The target is a phage gp6-like head-tail connector protein from Hyphomicrobiales. Its site consists of helices and neighbouring loops, including the C-terminal tail, and the binder was a 125-residue nanobody.

Target: MSTISLEDVKAHMNVTIDDDDALIQSKIDAAEEWVGNYTGKALSRYESDTPSASVPESLKEAVRQLVAWLYQNREASIATQNITIILESSPGLFDLMRPHREWVF

Starting nanobody: EVQLVESGGGVVQPGRSLRLSCAASGFTLSDYEMHWVRQAPGKGLEWIGNIFVGDLKDYNPSLKSLVTISRDDSTNTLYLQMNSLRAEDTAIYYCARADGPVNSLGYSGNLLAYWGKGTLVTVSS

This is the structural model for those sequences.
Amino acid sequence: MSTISLEDVKAHMNVTIDDDDALIQSKIDAAEEWVGNYTGKALSRYESDTPSASVPESLKEAVRQLVAWLYQNREASIATQNITIILESSPGLFDLMRPHREWVF
Amino acid sequence: EVQLVESGGGVVQPGRSLRLSCAASGFTLSDYEMHWVRQAPGKGLEWIGNIFVGDLKDYNPSLKSLVTISRDDSTNTLYLQMNSLRAEDTAIYYCARADGPVNSLGYSGNLLAYWGKGTLVTVSS
């Protein structure tokens, strides 16, 4: 189950129809996975590690932006050849995620 | 086989500059997130910065004015330029590669899976 709701993402993209709900949900799942891989902490761990805490709003916004891009480019995936294109299309995206990076040495 | 070999370390006077090199083999540098990390005597590891896809760079805020990371794709070599060196910059400097290429399903941005042996920099009068 994704941390970012389908309704939240649909509102962000101004999508009012339900025909693509399964597609959008799959893009949410992919975006959350990639954001977690980039930062080093799965979004689900924010809630489980600290029950009163929540996912940072900047990471939620990063997911919304990634899903919007993936929805416009339905056959692409984040984990393929598209990272440079995503950076150019969403220039603030990495600034939203970078402060939350955790390193494993 | 993945190999990272740092060089360019040595004894340098305070206030001077030094450029370290990291020769990479067994992979294409530009496909991976690359990092510099240092360890001062008796201290833990300190992240210096990285270079990501599209030449995007990020630095430890405490070192940002001191350091610059670059790479030369034609020689598959990563560089760390250090300026205005101080005694507290004495450390072993490592280059490290993230686990998996940036564009793969196996990408793990937080794991520094492959390391060089390091090169010693001593800043001393």

Every structure here was computed, and each effect comes from a model's rating of the predicted interface, not from measurement. Numbering is sequential along each chain, with no antibody scheme.

Initially, the binder's framework cradled target Trp103 and Phe105, its Glu33 and Asp58 paired with target Arg101 and Arg98, and its Phe52 and Tyr107 covered target Trp34 and Tyr38. Each variant was built on the best design so far, called the template.

Relative to the template, Asn103Gly with Leu112Ala, both in CDR3, did not appreciably alter the predicted association. The shortened residues gave up packing on target Thr80 and Phe105, while binder Asp31 and Val102 picked up Thr80, perhaps compensating. Neither substitution was kept.

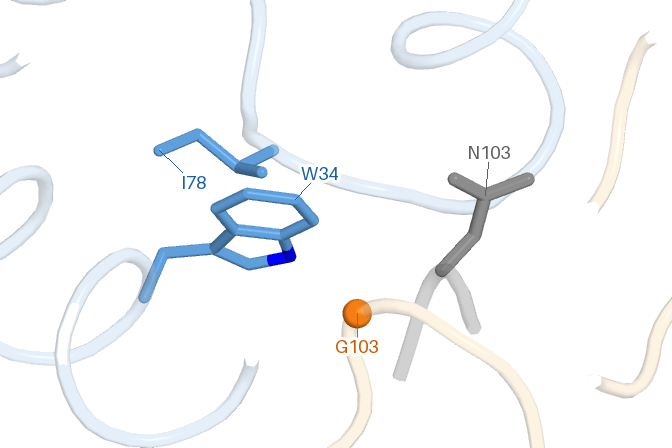
Asn103Gly near target Trp34 and Ile78, with the old binder overlaid on the new pose (old side chain gray, new orange, target blue). Dashes in these pictures mark polar contacts in a single prediction; a bond that most other predictions lack is treated as absent in the text.

The way I saw the prediction, Pro101Asp with Ser108Tyr in CDR3 was a non-event for binding. Position 101 still had no steady partner, and although the tyrosine settled against target Asn37, binder Leu111 slipped off target Val104. The template stayed.

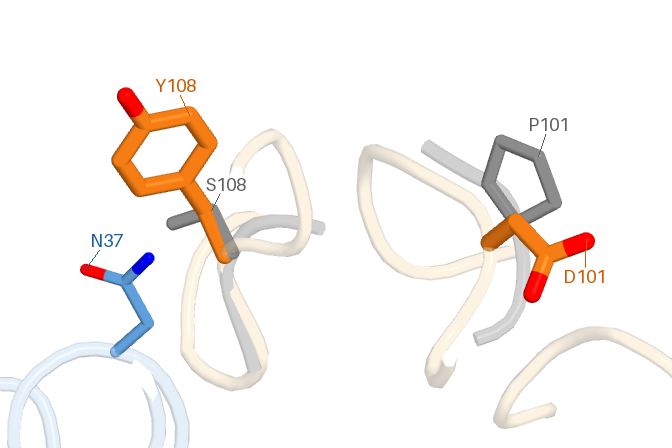
Ser108Tyr and Pro101Asp, with target Asn37.

By the model's reckoning, the CDR3 variant Pro101Asp, Asn103Gly and Leu111Ile was a stronger binder, and it became the template. The glycine backbone hydrogen-bonded to target Thr80, against which binder Asp31 and Val102 now packed, while the isoleucine only grazed target Val104. Losing a proline and gaining a glycine may have freed the loop to settle, but no substitution was isolated.

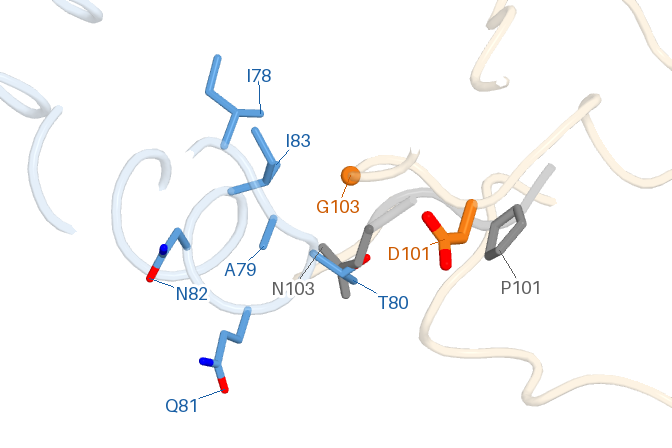
Asn103Gly and Pro101Asp beside target Ile78 through Ile83.

The sequence containing Leu29Phe and Asp31Leu (CDR1), Gly54Leu (CDR2) and Asp99Glu (CDR3) was predicted to bind more tightly, and all four were carried forward. Where glycine had offered little, binder Leu54 lay across target Thr84, Leu87 and Glu88, plausibly burying more of that helix. Position 31 kept its contact with target Thr80, and positions 29 and 99 had no steady partners.

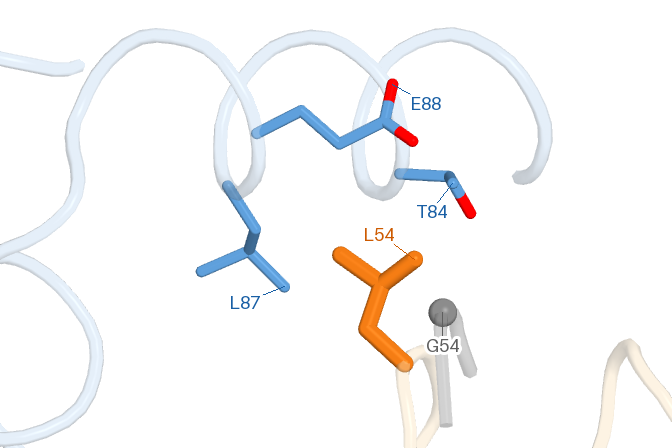
Gly54Leu with target Thr84, Leu87 and Glu88.

Checked in silico, Glu33Gln (CDR1), Leu56Ile (CDR2), Val102Asn and Asn110Glu (CDR3) looked like a major downgrade. The model could not place this variant reliably, so explanations are tentative. It removed the charge that paired with target Arg101, made the contact with target Ile83 polar, and put an acid where asparagine had bonded to target Glu102's backbone.

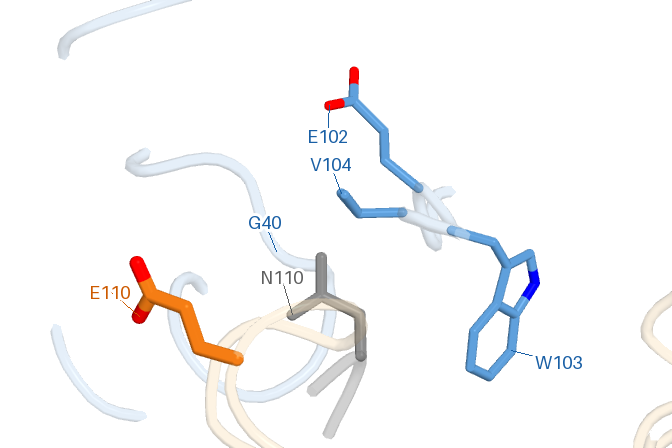
Asn110Glu overlaid on the earlier pose, with target Gly40, Glu102, Trp103 and Val104.

Leu54Val, Leu56Tyr and Tyr107Ala in the binder: likely a poorer binder than the template. The new tyrosine reached target Leu87 and Pro91's backbone, but valine only brushed the helix, and alanine gave up CDR3's aromatic packing on target Trp34, Asn37 and Tyr38. Those losses apparently outweighed the additions.

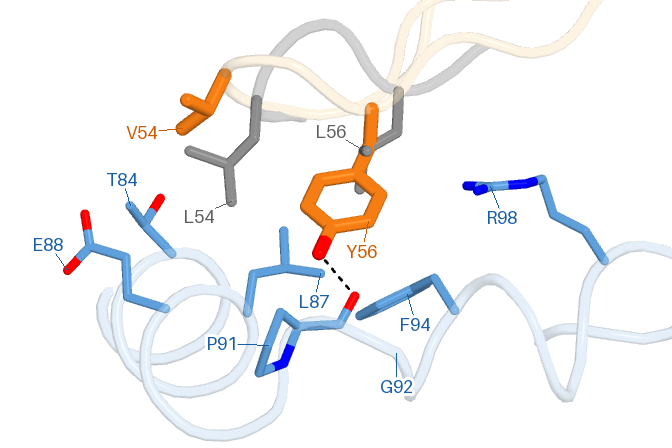
Leu56Tyr and Leu54Val, with target Thr84, Leu87, Pro91 and Phe94.

Relative to the template, Glu33Arg, Leu54Gly and Asp58Arg greatly weakened the predicted association, and no trustworthy pose emerged. Both acids had formed salt bridges with target arginines, so charge repulsion is a reasonable guess, compounded by removing the leucine.

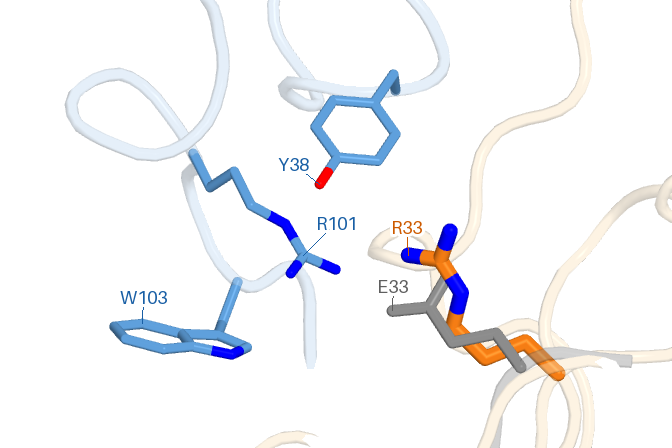
Glu33Arg with target Tyr38, Arg101 and Trp103.

As I read the model, Val53Phe, Val102Ser and Gly103Arg were a large loss for binding. The phenylalanine in CDR2 and the arginine both reached target Thr84, but binder Leu54 lost it. CDR3 also forfeited backbone hydrogen bonds to target Trp34 and Thr80, suggesting that the new contacts displaced more useful ones.

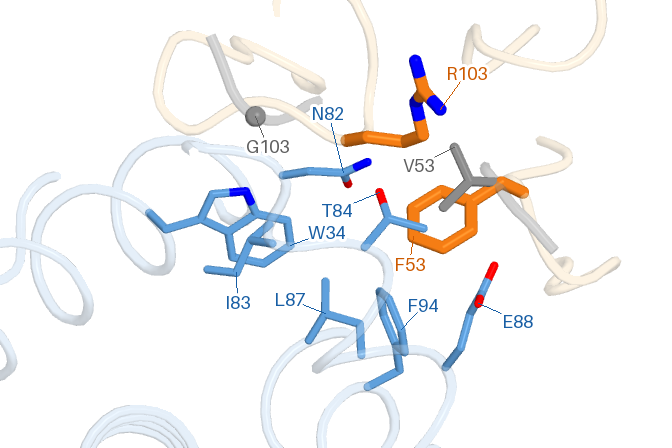
Gly103Arg and Val53Phe, with target Trp34, Ile83, Thr84 and Leu87.

The model reckoned the Leu56Ile and Tyr107Arg variant a weaker binder than the template. Isoleucine still rested on target Phe94, but arginine did not reproduce the ring's packing on target Trp34 and Tyr38, my main suspect. Binder Asp58 also lost its salt bridge.

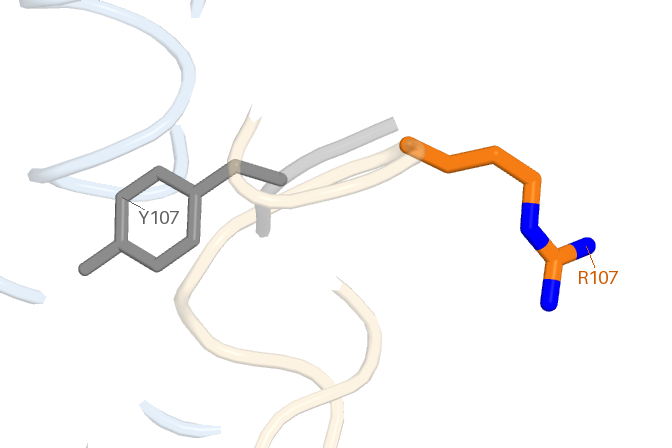
Tyr107Arg, with the old binder overlaid on the new pose.

The sequence containing Leu56Asn, Asp101Asn, Tyr107Ile and Gly109Asp was predicted to bind far more loosely. Binder positions 107 and 109 kept their backbone bonds to target Asn37, and position 56 gained a hydrogen bond to target Arg98. However, the tyrosine's packing disappeared, along with bonds from position 101 to target Thr80 and from position 109 to target Arg101.

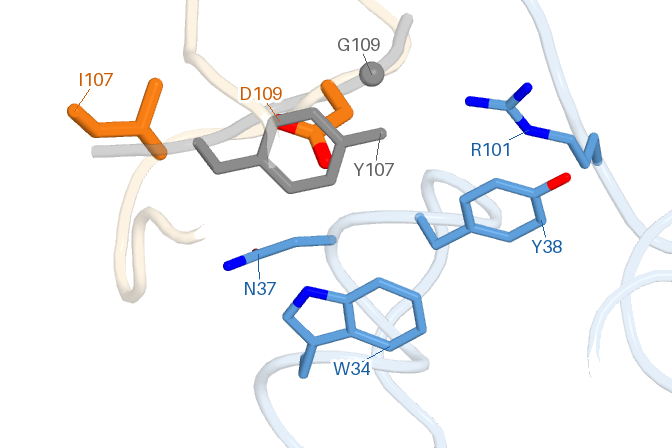
Gly109Asp and Tyr107Ile, with target Trp34, Asn37, Tyr38 and Arg101.

Run in silico, Ser108Lys with Leu112Ala looked like an upgrade, and both joined the template. Lysine, like serine, only skimmed target Asn37, and alanine still touched target Phe105. Binder His35 and Asn50 gained packing on target Phe105 and Trp103 respectively, so the smaller residue possibly let the tail sit closer, although Leu112Ala had earlier been part of a neutral pair.

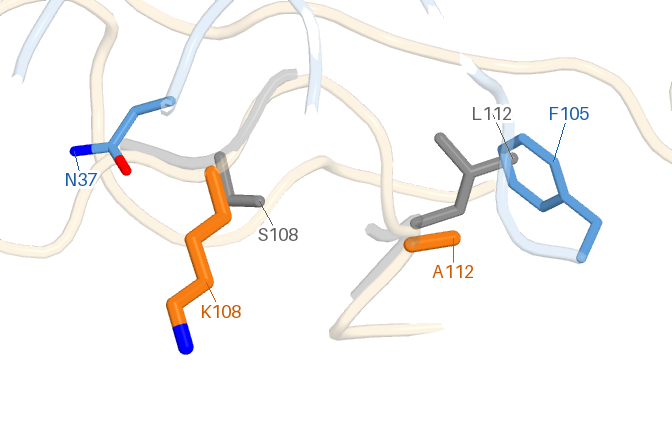
Leu112Ala and Ser108Lys, with target Asn37 and Phe105.

Lys57Asp, Asp101His and Gly103Met in the binder: expected to bind much more poorly than the template. Methionine found target Gln81, but both CDR3 positions lost their hydrogen bonds to target Thr80. In CDR2, position 57 lost its backbone bond to target Arg98, despite now carrying the complementary charge.

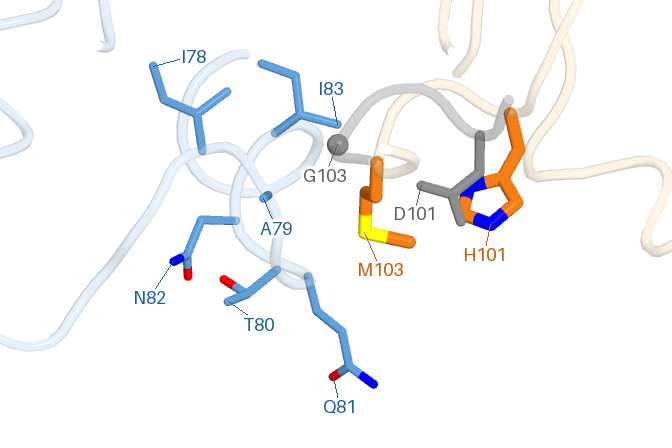
Gly103Met and Asp101His beside target Ile78 through Ile83.

Relative to the template, the reversions Leu54Gly, Asp101Pro and Ile111Leu sharply weakened the modelled association. Glycine abandoned target Thr84, Leu87 and Glu88, and proline could not replace aspartate's hydrogen bond to target Thr80. Position 111 packed on target Val104 either way, making it the least likely cause.

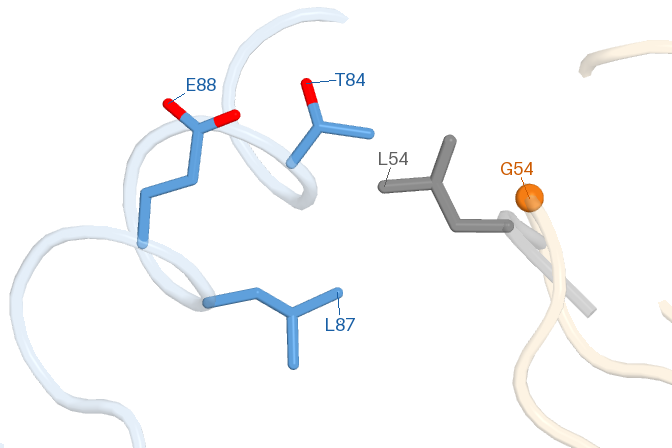
Leu54Gly with target Thr84, Leu87 and Glu88.

To my eye, Asp58Ser, Ser104Thr and Asn110Asp were a heavy loss for predicted binding. The salt bridge to target Arg98 went, as did position 110's hydrogen bonds to target Glu102 and Val104. Aspartate matches asparagine's size but lacks its side-chain hydrogen donor, which may matter beside the tail's backbone. Binder position 104 remained peripheral.

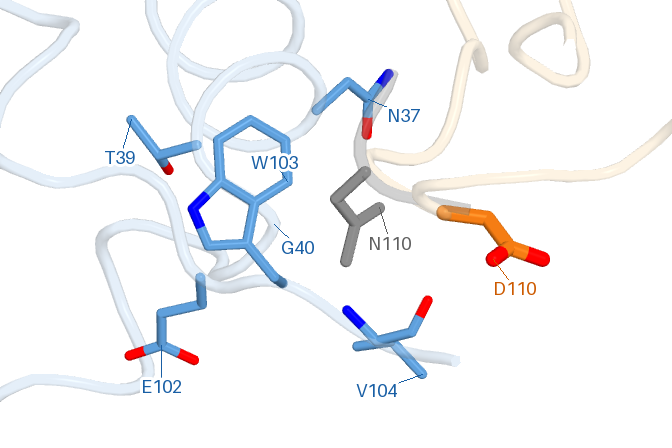
Asn110Asp with target Gly40, Glu102, Trp103 and Val104.

By the model's estimate, the Val53Phe, Gly103Arg and Ile111Asn variant was a weaker binder than the template. Both bulky residues gained packing around target Thr84, but glycine's bond to target Thr80 vanished, and binder Phe52 left target Trp34 and Ile83. The polar asparagine hardly engaged target Val104.

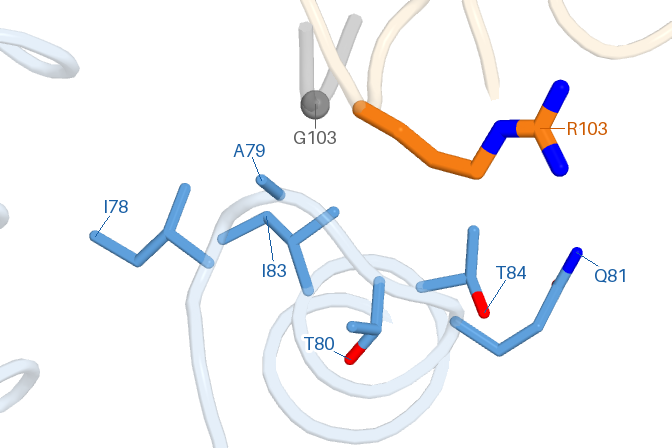
Gly103Arg with target Thr80, Ile83 and Thr84.

The sequence containing Leu56Asp and Val102Met bound more loosely in the prediction. Their own contacts did not explain this: aspartate gained bonds to target Tyr38 and Arg98, and methionine added target Thr84. The cost may have fallen on neighbours, since binder Phe52 lost target Ile83 and Leu87, and binder Leu54 lost target Thr84.

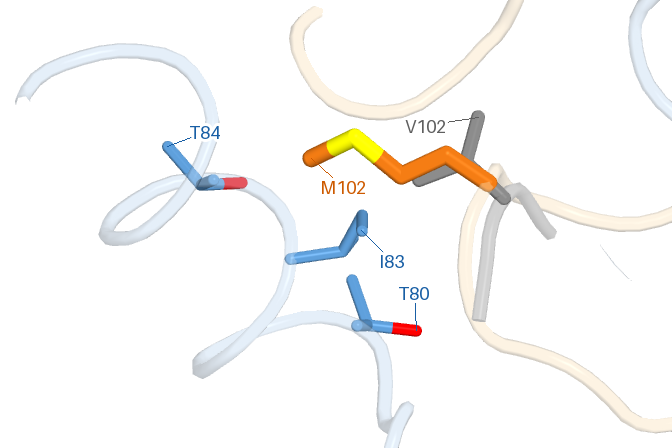
Val102Met with target Thr80, Ile83 and Thr84.

Checked computationally, Leu31Asn, Val102Ser, Gly103Arg and Ala112Leu looked like a steep downgrade. The first three positions all lost hold of target Thr80, though arginine leaned on target Gln81 and Ile83. With leucine restored, binder His35 and Asn50 lost their recently gained tail contacts, consistent with crowding there.

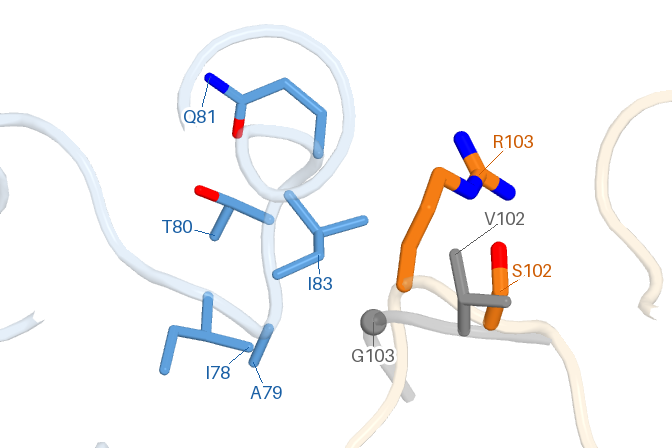
Gly103Arg and Val102Ser, with target Thr80, Gln81 and Ile83.

The best design overall was therefore the template that took in Ser108Lys and Leu112Ala, on top of Leu29Phe, Asp31Leu, Gly54Leu, Asp99Glu, Pro101Asp, Asn103Gly and Leu111Ile. It was predicted to bind far better than the start, with moderate confidence in its interface.

Final nanobody: EVQLVESGGGVVQPGRSLRLSCAASGFTFSLYEMHWVRQAPGKGLEWIGNIFVLDLKDYNPSLKSLVTISRDDSTNTLYLQMNSLRAEDTAIYYCARAEGDVGSLGYKGNIAAYWGKGTLVTVSS

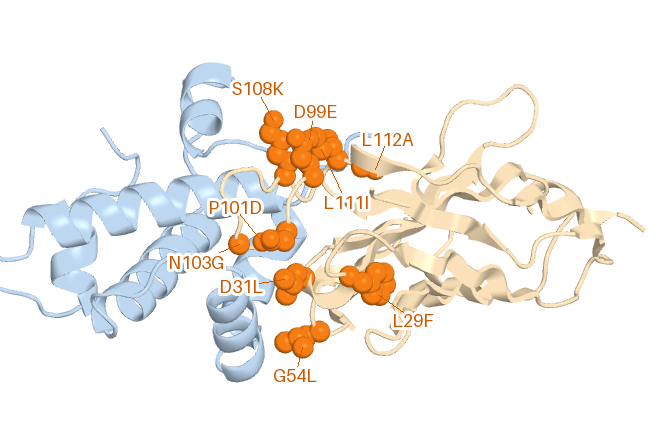
The final complex, with the target pale blue, the binder pale orange and the substituted side chains as orange spheres.

Because substitutions came in groups, the lessons for single positions are inferences. The predictions favored binder acids at 33 and 58 facing target Arg101 and Arg98, and aromatics at 52 and 107 over target Trp34 and Tyr38. Along target Thr80 through Phe94, they favored binder leucines at 31, 54 and 56, valines at 53 and 102, and Asp101 and Gly103 for hydrogen bonding. The target's tail was best accommodated by the binder's hydrophobic framework, Asn110, an aliphatic residue at 111 and, in the later template, alanine at 112.

The predictions went against variants that removed those acids, shortened Leu54, replaced Tyr107 or Asn110, or put bulk in place of Gly103, even when new contacts formed in exchange.